# Designing a nanobody against a bacterial ASCH domain-containing protein

Target sequence: MKILSIKQPWAWLIVEGLKDVENRTWYTNFRGKFLVHAGKSFDDLGYYYLLHWGNTKEKKAISEMLPSKSDFYKGGIVGISEVVNCVTKSESIWFEGPFGFMLGESRPLDFIPLKGKLGFFESEELKIFTAKSCKILKDNSVKIAEDEMMEGGTGGSRE

Starting nanobody: QVKLQESGGGLVQPGESLTLSCAVSVRLESLNYLGWYRQAPGKQREMVASILLSDSTKYLDSVKGRFTVSRDNTKNTVKLQMNSLKPEDTAIYYCNAQRIKGGVLNEYWGQGTQVTVSS

Co-folded model of the target and the binder:
């Protein structure tokens, strides 16, 4: 399964289902499920922007949901999402461009430490960790990686 | 339309415990935010506890350590465990759910359940 590194707090917004666009300077043909990796870097200015984002009900709700800066996971897998399109225009409040990866259903996963890389990547370390984690994650009632190994219905593992 | 139904309210003495339950008509995984609010007579409604899709929680300072919010995705229920209850906890307690998609907020409320802690 492909992995994409995203700075906090933006990775958190994606896996909580609040942010439906990932902005990049590059286009992608990739479509399908990917693991959301929270990078080691934190976007401090972005975090302060979100705390004072605006007064609409939507913006205030998101600001109030934000955890304290110290509570963000960094340097590992934090969830799963899906690229359903790559666009240069969008009405989403999250779109800045020049390219927006339009995201399908996102959900959080238990944290898995992993070194990040640029762009979409795959990890042999994650394959080993996932095999070991199946035992532990059964006890925590968290379903991980199982859906990502299934041949997808719409848009699955194709590029 | 999301429907929320609270239960478990009642009259208790100081120091006792209650468990509130909220039945939700949709999968909890489809909601970004689930929470408990309360409103005492003559006061504004205030957030008591909240839980996000990731199970991250927040609490009102005055209930921290006494109240615990939890969710059961298989039963589509949200619970509020209230321990060491005080007279100032007397209020109508409301279940709340929020769905944010594309920057649009949809908010849903239950009818409320009365909690009375005798003085």
């Amino acid at each position: 399964m492909k992995i994409l590194s995203i700075k906090q707090p933006w990775a958190w917004l994606i896996v909580e289902g609040l942010k439906d666009v990932e902005n990049r300077t590059w286009y992608t043909n990739f479509r399908g499920k990917f693991l959301v990796h929270a990078g080691k870097s934190f976007d401090d200015l972005g975090y302060y922007y979100l705390l004072h984002w605006g007064n609409t009900k939507e913006k205030k709700a998101i600001s109030e949901m934000l955890p304290s800066k110290s509570d963000f996971y960094k340097g590992g897998i934090v969830g799963i999402s899906e690229v359903v399109n790559c666009v240069t225009k969008s009405e989403s409040i999250w779109f800045e461009g020049p390219f927006g990866f339009m995201l399908g259903e996102s959900r959080p996963l238990d944290f898995i430490p992993l070194k990040g890389k640029l762009g979409f990547f795959e990890s042999e370390e994650l394959k080993i960790f996932t095999a070991k984690s199946c035992k532990i994650l059964k006890d925590n009632s968290v379903k991980i990686a199982e859906d990502e190994m299934m041949e997808g219905g719409t848009g699955g593992s194709r590029e | 339309q999301v429907k929320l139904q609270e239960s478990g309210g009642g009259l208790v003495q100081p120091g006792e415990s209650l468990t509130l339950s909220c039945a939700v008509s949709v999968r909890l995984e489809s909601l970004n935010y689930l929470g408990w609010y309360r409103q005492a007579p003559g006061k504004q409604r205030e957030m008591v506890a909240s839980i996000l899709l990731s199970d991250s929680t927040k609490y009102l300072d005055s209930v921290k350590g006494r109240f615990t919010v939890s969710r059961d995705n298989t039963k589509n229920t949200v619970k509020l465990q209230m321990n060491s209850l005080k007279p100032e906890d007397t209020a109508i307690y409301y279940c709340n759910a929020q769905r944010i998609k594309g920057g649009v907020l949809n908010e849903y409320w239950g009818q409320g359940t009365q909690v009375t802690v005798s003085s």

All structures and binding effects described here are computed predictions, not laboratory measurements.

## 1. S54→K and Q98→Y

Binder S54, in CDR2, hydrogen-bonds to target E16 and rests against target P108. Binder Q98, in CDR3, only grazes target A61 and M65. The model says these substitutions greatly weaken the interface, so the starting nanobody remains the working design. No reliable bound arrangement emerges, leaving no new contacts to explain the loss.

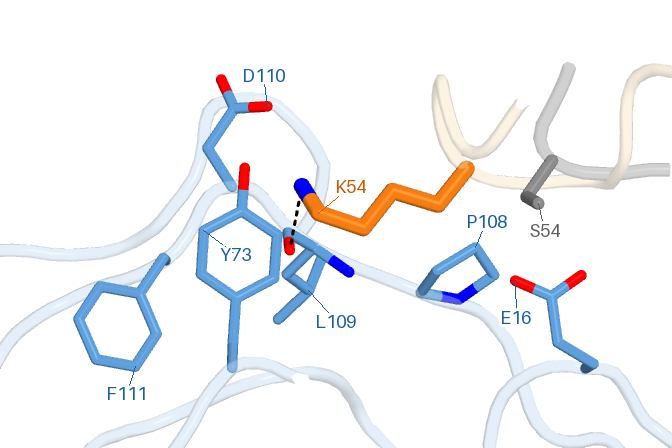
S54→K near target E16, Y73 and P108, with the old side chain gray, the new one orange and target residues blue. Each close-up shows one of several predicted models, with close polar atoms joined by dashes; some don't hold up in repeat predictions, and the text doesn't count them.

## 2. R27→K and Q98→I

Binder R27, in CDR1, has no stable contact, and Q98 lightly touches target A61 and M65. For predicted binding, the pair is strongly detrimental and is discarded. Again the model cannot place the nanobody with confidence. Both variants so far replace Q98, which casts suspicion on that change without isolating it.

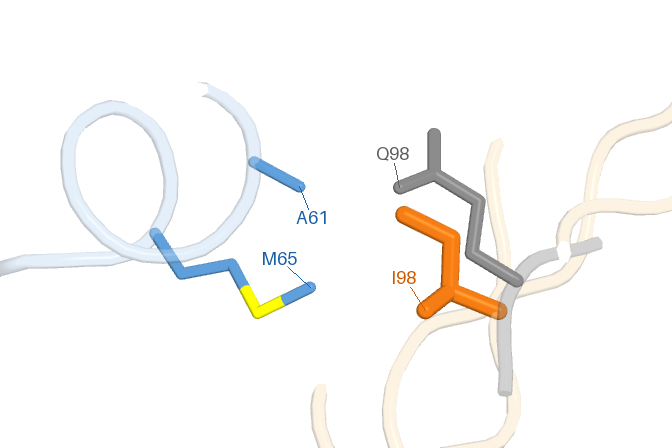
Q98→I beside target A61 and M65.

## 3. L52→T and L105→V

Binder L52, in CDR2, lies against target W12, E16 and M65. Binder L105, in CDR3, contacts target K57 and E58, with a backbone hydrogen bond to the latter. In a word, the prediction is better, and this becomes the working design.

T52 hydrogen-bonds to target E16 and still touches M65. The nanobody shifts, and its S54 and S56 gain hydrogen bonds to target W12, while its I100 leaves target I62. V105 keeps leucine's neighbors but loses the backbone bond. A smaller residue at 52 may let CDR2 settle against polar partners, though the two substitutions are not tested separately.

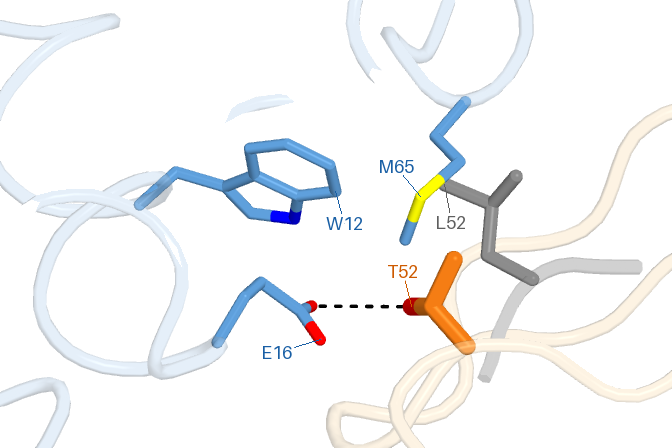
L52→T among target W12, E16 and M65.

## 4. R27→H and K101→H

Binder R27 now brushes target N140, while K101 in CDR3 has no lasting partner. The model says the substitutions leave the interface about as strong as before, and the working design stays. Neither histidine engages the target steadily, suggesting that these side chains contribute little.

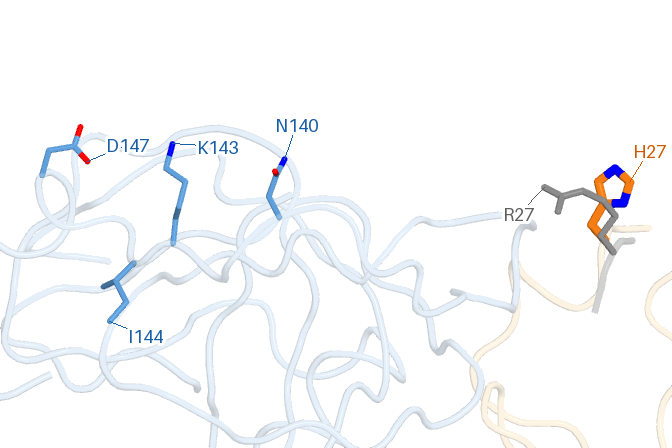
R27→H near target N140, K143 and D147.

## 5. V26→H and S56→L

Binder V26, in CDR1, makes no steady contact. Binder S56 hydrogen-bonds to target W12 and sits against W12 and P67. The pair is predicted to be highly detrimental to binding and is dropped.

L56 keeps the same neighbors but cannot make serine's hydrogen bond, and the shifted nanobody loses contact between its T52 and target M65. Leucine may fit poorly where a hydroxyl had a partner. H26 stays off the target, though it could disturb its own loop.

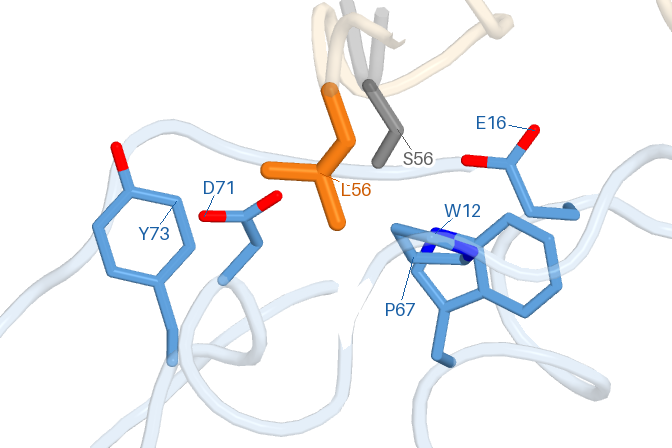
S56→L near target W12, P67 and D71.

## 6. T52→L and S56→F

Binder T52 hydrogen-bonds to target E16 and touches M65, while binder S56 bonds to target W12 and touches P67. The one-word forecast is worse, so neither substitution is kept.

L52 recovers its original packing, F56 reaches target P67 and D71, and a shift brings binder I100 against target M65. However, the hydrogen bonds from binder position 52 to target E16, and from 54 and 56 to target W12, disappear. The added nonpolar contact apparently does not repay that loss.

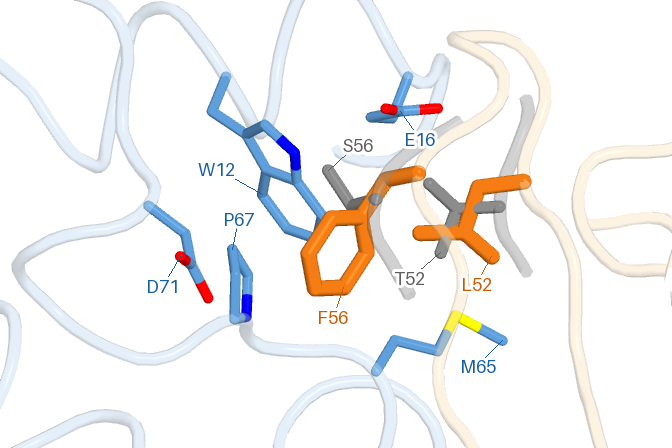
T52→L and S56→F with target W12, E16, M65, P67 and D71.

## 7. G103→L and Y108→F

In the binder's CDR3, G103 skims target E58 and Y108 has no regular contact. The model says this variant weakens the interface, and it is set aside. L103 meets target E58 and I93, while F108 remains unengaged. The contacts do not explain the decline; losing glycine's flexibility or tyrosine's hydroxyl might matter.

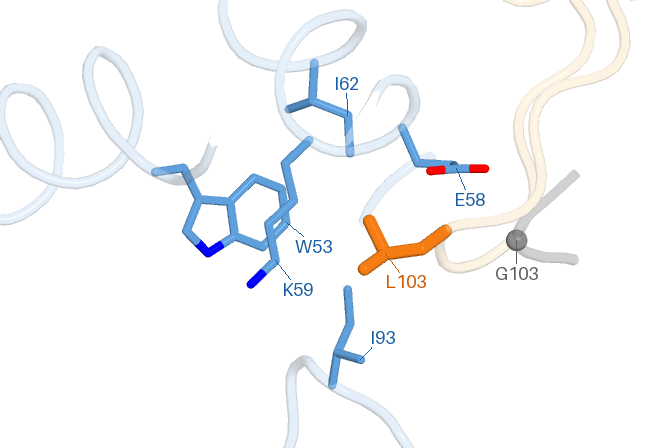
G103→L near target W53, E58 and I93.

## 8. T52→I and S56→A

Binder T52 and S56 hydrogen-bond to target E16 and W12, respectively, and both substitutions remove a hydroxyl. For modelled binding, the effect is detrimental, so the working design is unchanged.

I52 lies against target W12, E16 and M65, as leucine does, and A56 loses steady contact. In the shifted complex, binder S54 loses its bond to target W12, although binder E107 gains a salt bridge with target K57. As in variant 6, a bulkier, less polar residue at 52 may unsettle CDR2's hydrogen bonds.

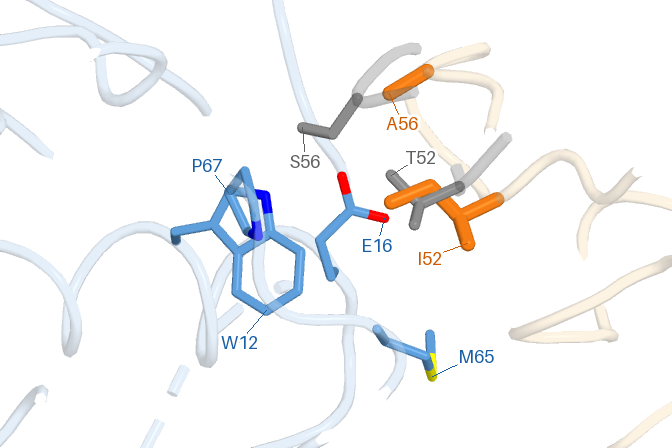
T52→I and S56→A with target W12, E16, M65 and P67.

## 9. S56→Y and G103→F

Binder S56 contacts target W12 and P67, while binder G103 hardly reaches target E58. Summed up in a word, the computed result is better. Both substitutions enter the working design.

Y56 lies against target P67 and D71 and hydrogen-bonds to D71 and the S68 backbone, bonds that phenylalanine lacks in variant 6. F103 nestles among target W53, E58, K59, I62 and I93, where hydrophobic groups and the carbon stems of charged side chains plausibly suit a broad ring. Binder V105 gains a backbone bond to target K57, while binder T52 leaves target M65 and binder S54 loses its bond to target W12. Either ring, or both, could drive the gain.

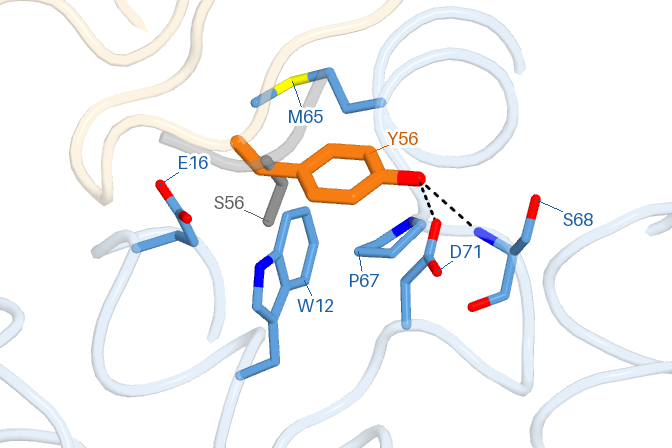
S56→Y near target W12, P67, S68 and D71.

## 10. L53→I and F103→L

Binder L53, in CDR2, touches target E16 and P108 and bonds to E16 through its backbone. Binder F103 covers the patch around target W53. The model says the pair weakens the interface, so it is not carried forward.

I53 preserves leucine's contacts, but L103 falls short of target I62. Binder I100 picks up that contact and binder E107 pairs with target K57, while binder V105 loses its backbone bond. Poorer filling of the patch is a likely cause, though branching at 53 may also cost something.

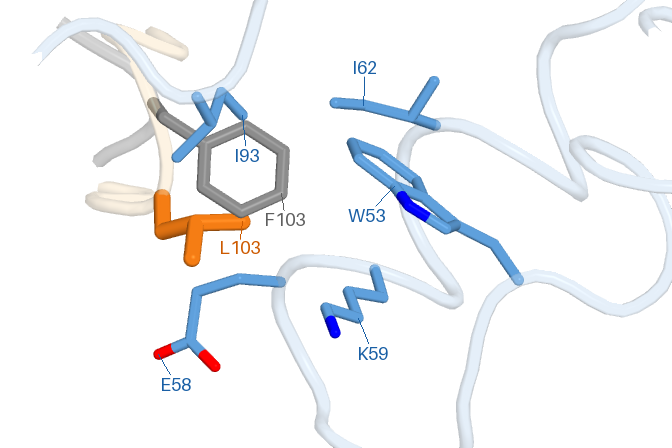
F103→L among target W53, E58, K59, I62 and I93.

## 11. Y33→S and T52→A

Binder Y33, in CDR1, leans on target M65, and binder T52 hydrogen-bonds to target E16. For predicted binding, the pair is roughly neutral, and the working design stands.

The nanobody shifts, with S33 still touching target M65 and A52 only grazing target W12 and E16. Threonine's hydrogen bond therefore looks dispensable here. Small size may be what separates threonine and alanine from leucine and isoleucine at this position.

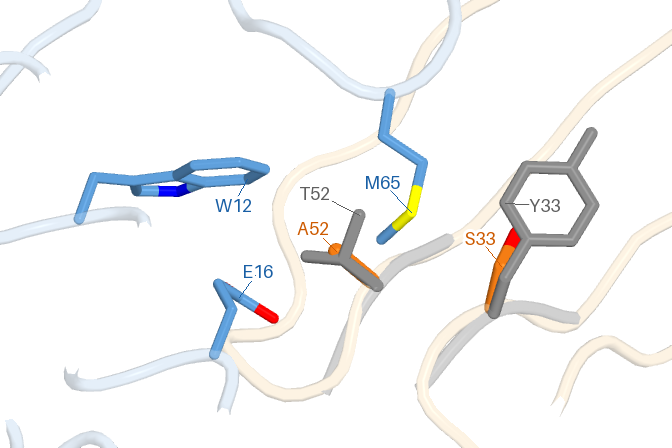
T52→A and Y33→S near target W12, E16 and M65, with the old binder superimposed on the new pose.

## 12. S30→R and V105→L

Binder S30, in CDR1, has no stable partner. Binder V105 touches target K57 and E58, with a backbone bond to K57. The model's verdict in a word is better, making this the working design.

The restored L105 also reaches target A61, and its backbone bond returns to target E58. Binder N32 and Q98 gain packing against target M65, as does binder I100 against target I62. Because R30 makes no steady contact, the longer leucine is the simpler explanation, but an effect of arginine's charge remains possible.

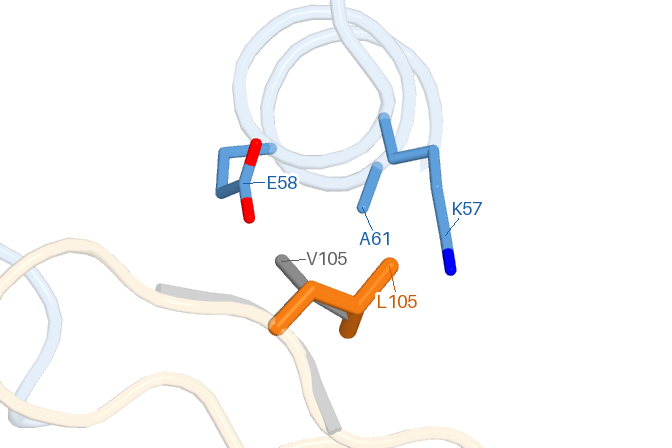
V105→L beside target K57, E58 and A61.

## 13. L53→E and S54→G

Binder L53 and S54 both touch target P108 and make backbone bonds to target E16, which also bonds to the serine side chain. The model says these substitutions weaken the interface, and they are dropped.

E53 forms a salt bridge with target R107 but puts negative charge beside target E16, and G54 retains only its backbone bond. The nanobody moves, and its Y56 loses hold of target S68 and D71. Repulsion and lost hydrogen bonds probably outweigh the gains, which include salt bridges from binder R27 and R30 to target D147 and E151.

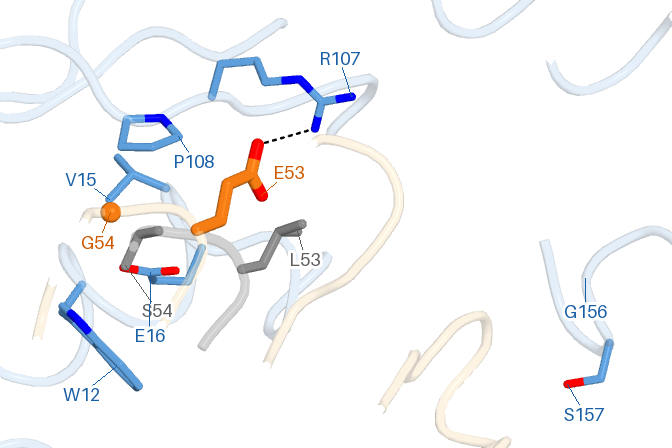
L53→E and S54→G near target E16, R107 and P108.

## 14. N32→D and L53→T

Binder N32, in CDR1, hydrogen-bonds to the backbone of target E16 and touches target L18 and M65. Binder L53 rests on target E16 and P108. The expected effect on binding is severely detrimental, so the working design stays.

D32 keeps its packing but loses the hydrogen bond, and T53 keeps its backbone bond but no longer packs against target E16. Binder T52 also loses its bond to that glutamate, although binder S54 regains one to target W12. Aspartate cannot donate to a backbone carbonyl as asparagine can, and it brings charge near an acidic residue. That is a plausible cause, but T53 may share the blame.

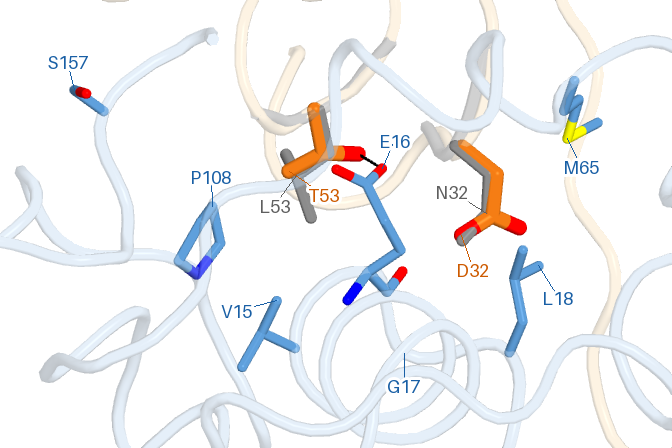
N32→D and L53→T near target E16, L18, M65 and P108.

## 15. S54→G and F103→I

Binder S54 engages target E16 and P108, while binder F103 spans target W53, E58, K59, I62 and I93. In a word, predicted binding is worse, and the variant is discarded. In the shifted complex, G54 keeps only its backbone bond and I103 touches only target I93. Both positions give up contact, so either could account for the decline.

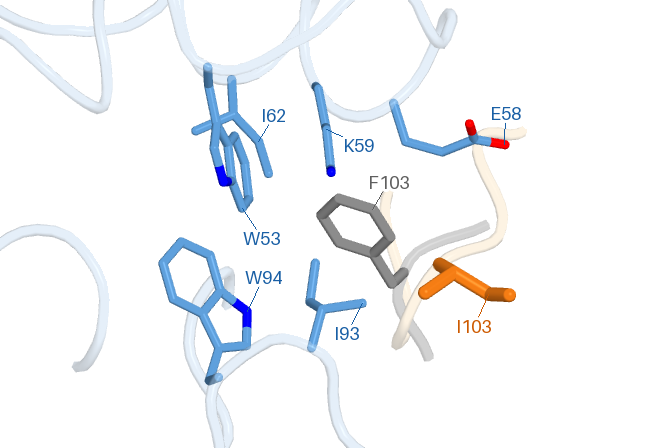
F103→I near target W53, I62 and I93.

## 16. D55→N and I100→L

Binder D55, in CDR2, has no persistent contact, and I100, in CDR3, sits against target L18 and I62. The model says interface strength is essentially unchanged, and the working design is retained.

N55 remains free, while L100 touches target E58 and I62. A shift also pairs binder R27 with target D147. Position 100 seems to accept either aliphatic shape.

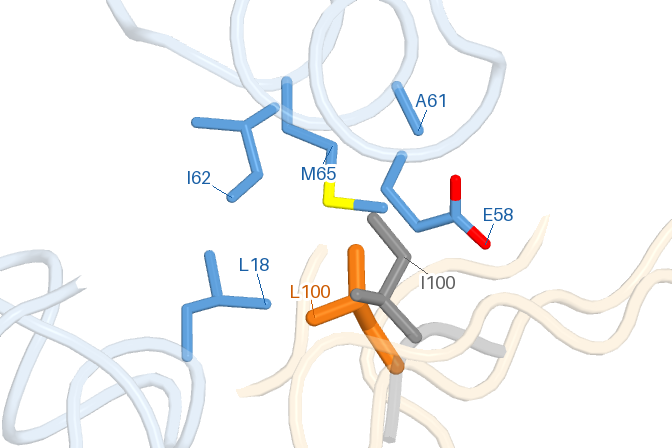
I100→L near target L18, E58 and I62.

## 17. Y33→S and F103→G

Binder Y33 contacts target M65, and binder F103 occupies the patch around target W53 and I62. For computed binding, removing both rings is detrimental, so neither substitution is adopted.

S33 still reaches target M65, but G103 merely brushes target E58. The nanobody shifts, and salt bridges from its R27 and R30 to target D147 and E148 fail to compensate. Since Y33→S is tolerated in variant 11, losing phenylalanine is the likelier cause.

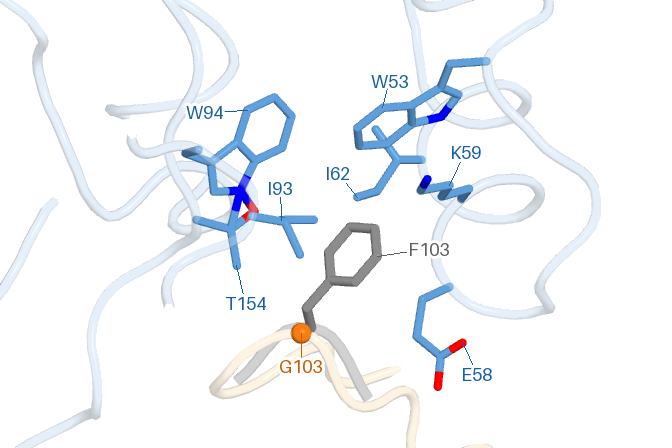
F103→G near target W53, E58, I62 and I93.

## What the target wants from a binder

The best design is variant 12, which has a confidently modelled interface and is predicted to bind far better than the start. It carries S30→R, L52→T, S56→Y and G103→F, with position 105 back at leucine.

Final nanobody: QVKLQESGGGLVQPGESLTLSCAVSVRLERLNYLGWYRQAPGKQREMVASITLSDYTKYLDSVKGRFTVSRDNTKNTVKLQMNSLKPEDTAIYYCNAQRIKGFVLNEYWGQGTQVTVSS

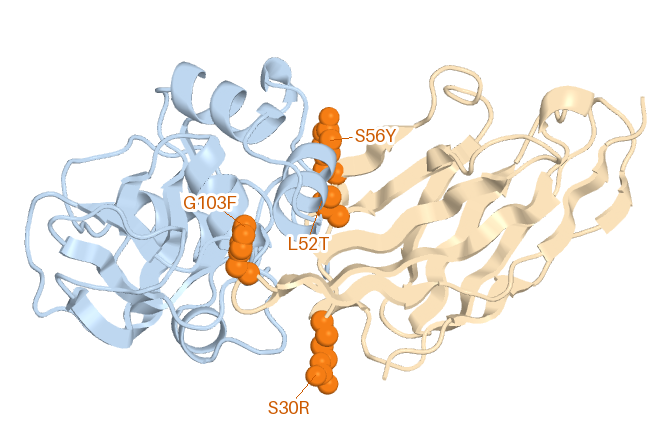
The whole final complex, with the target pale blue, the binder pale orange and side chains that differ from the start as orange spheres.

Because substitutions come in pairs, preferences at single positions are inferences. Around target E16, the predictions favor uncharged hydrogen-bond donors: binder N32, S54 and the CDR2 backbone, supported by leucine at 53 and a small residue at 52. At binder position 56 they favor tyrosine, which combines packing against target P67 with bonds to target S68 and D71. Binder K58 bonds to the backbone of target E64 and L66, but is never varied.

In the binder's CDR3, the predictions favor phenylalanine at 103 for the patch around target W53, I62 and I93, leucine at 105, and isoleucine or leucine at 100. Keeping Q98 beside target M65 looks prudent, whereas binder position 33 reaches that methionine with either tyrosine or serine.

The predictions disfavor acidic residues near target E16, bulky aliphatic residues at binder position 52, glycine or lysine at 54, purely nonpolar side chains at 56, and glycine or aliphatic replacements for the ring at 103. New salt bridges at the periphery do not make up for lost packing and hydrogen bonds at these central positions.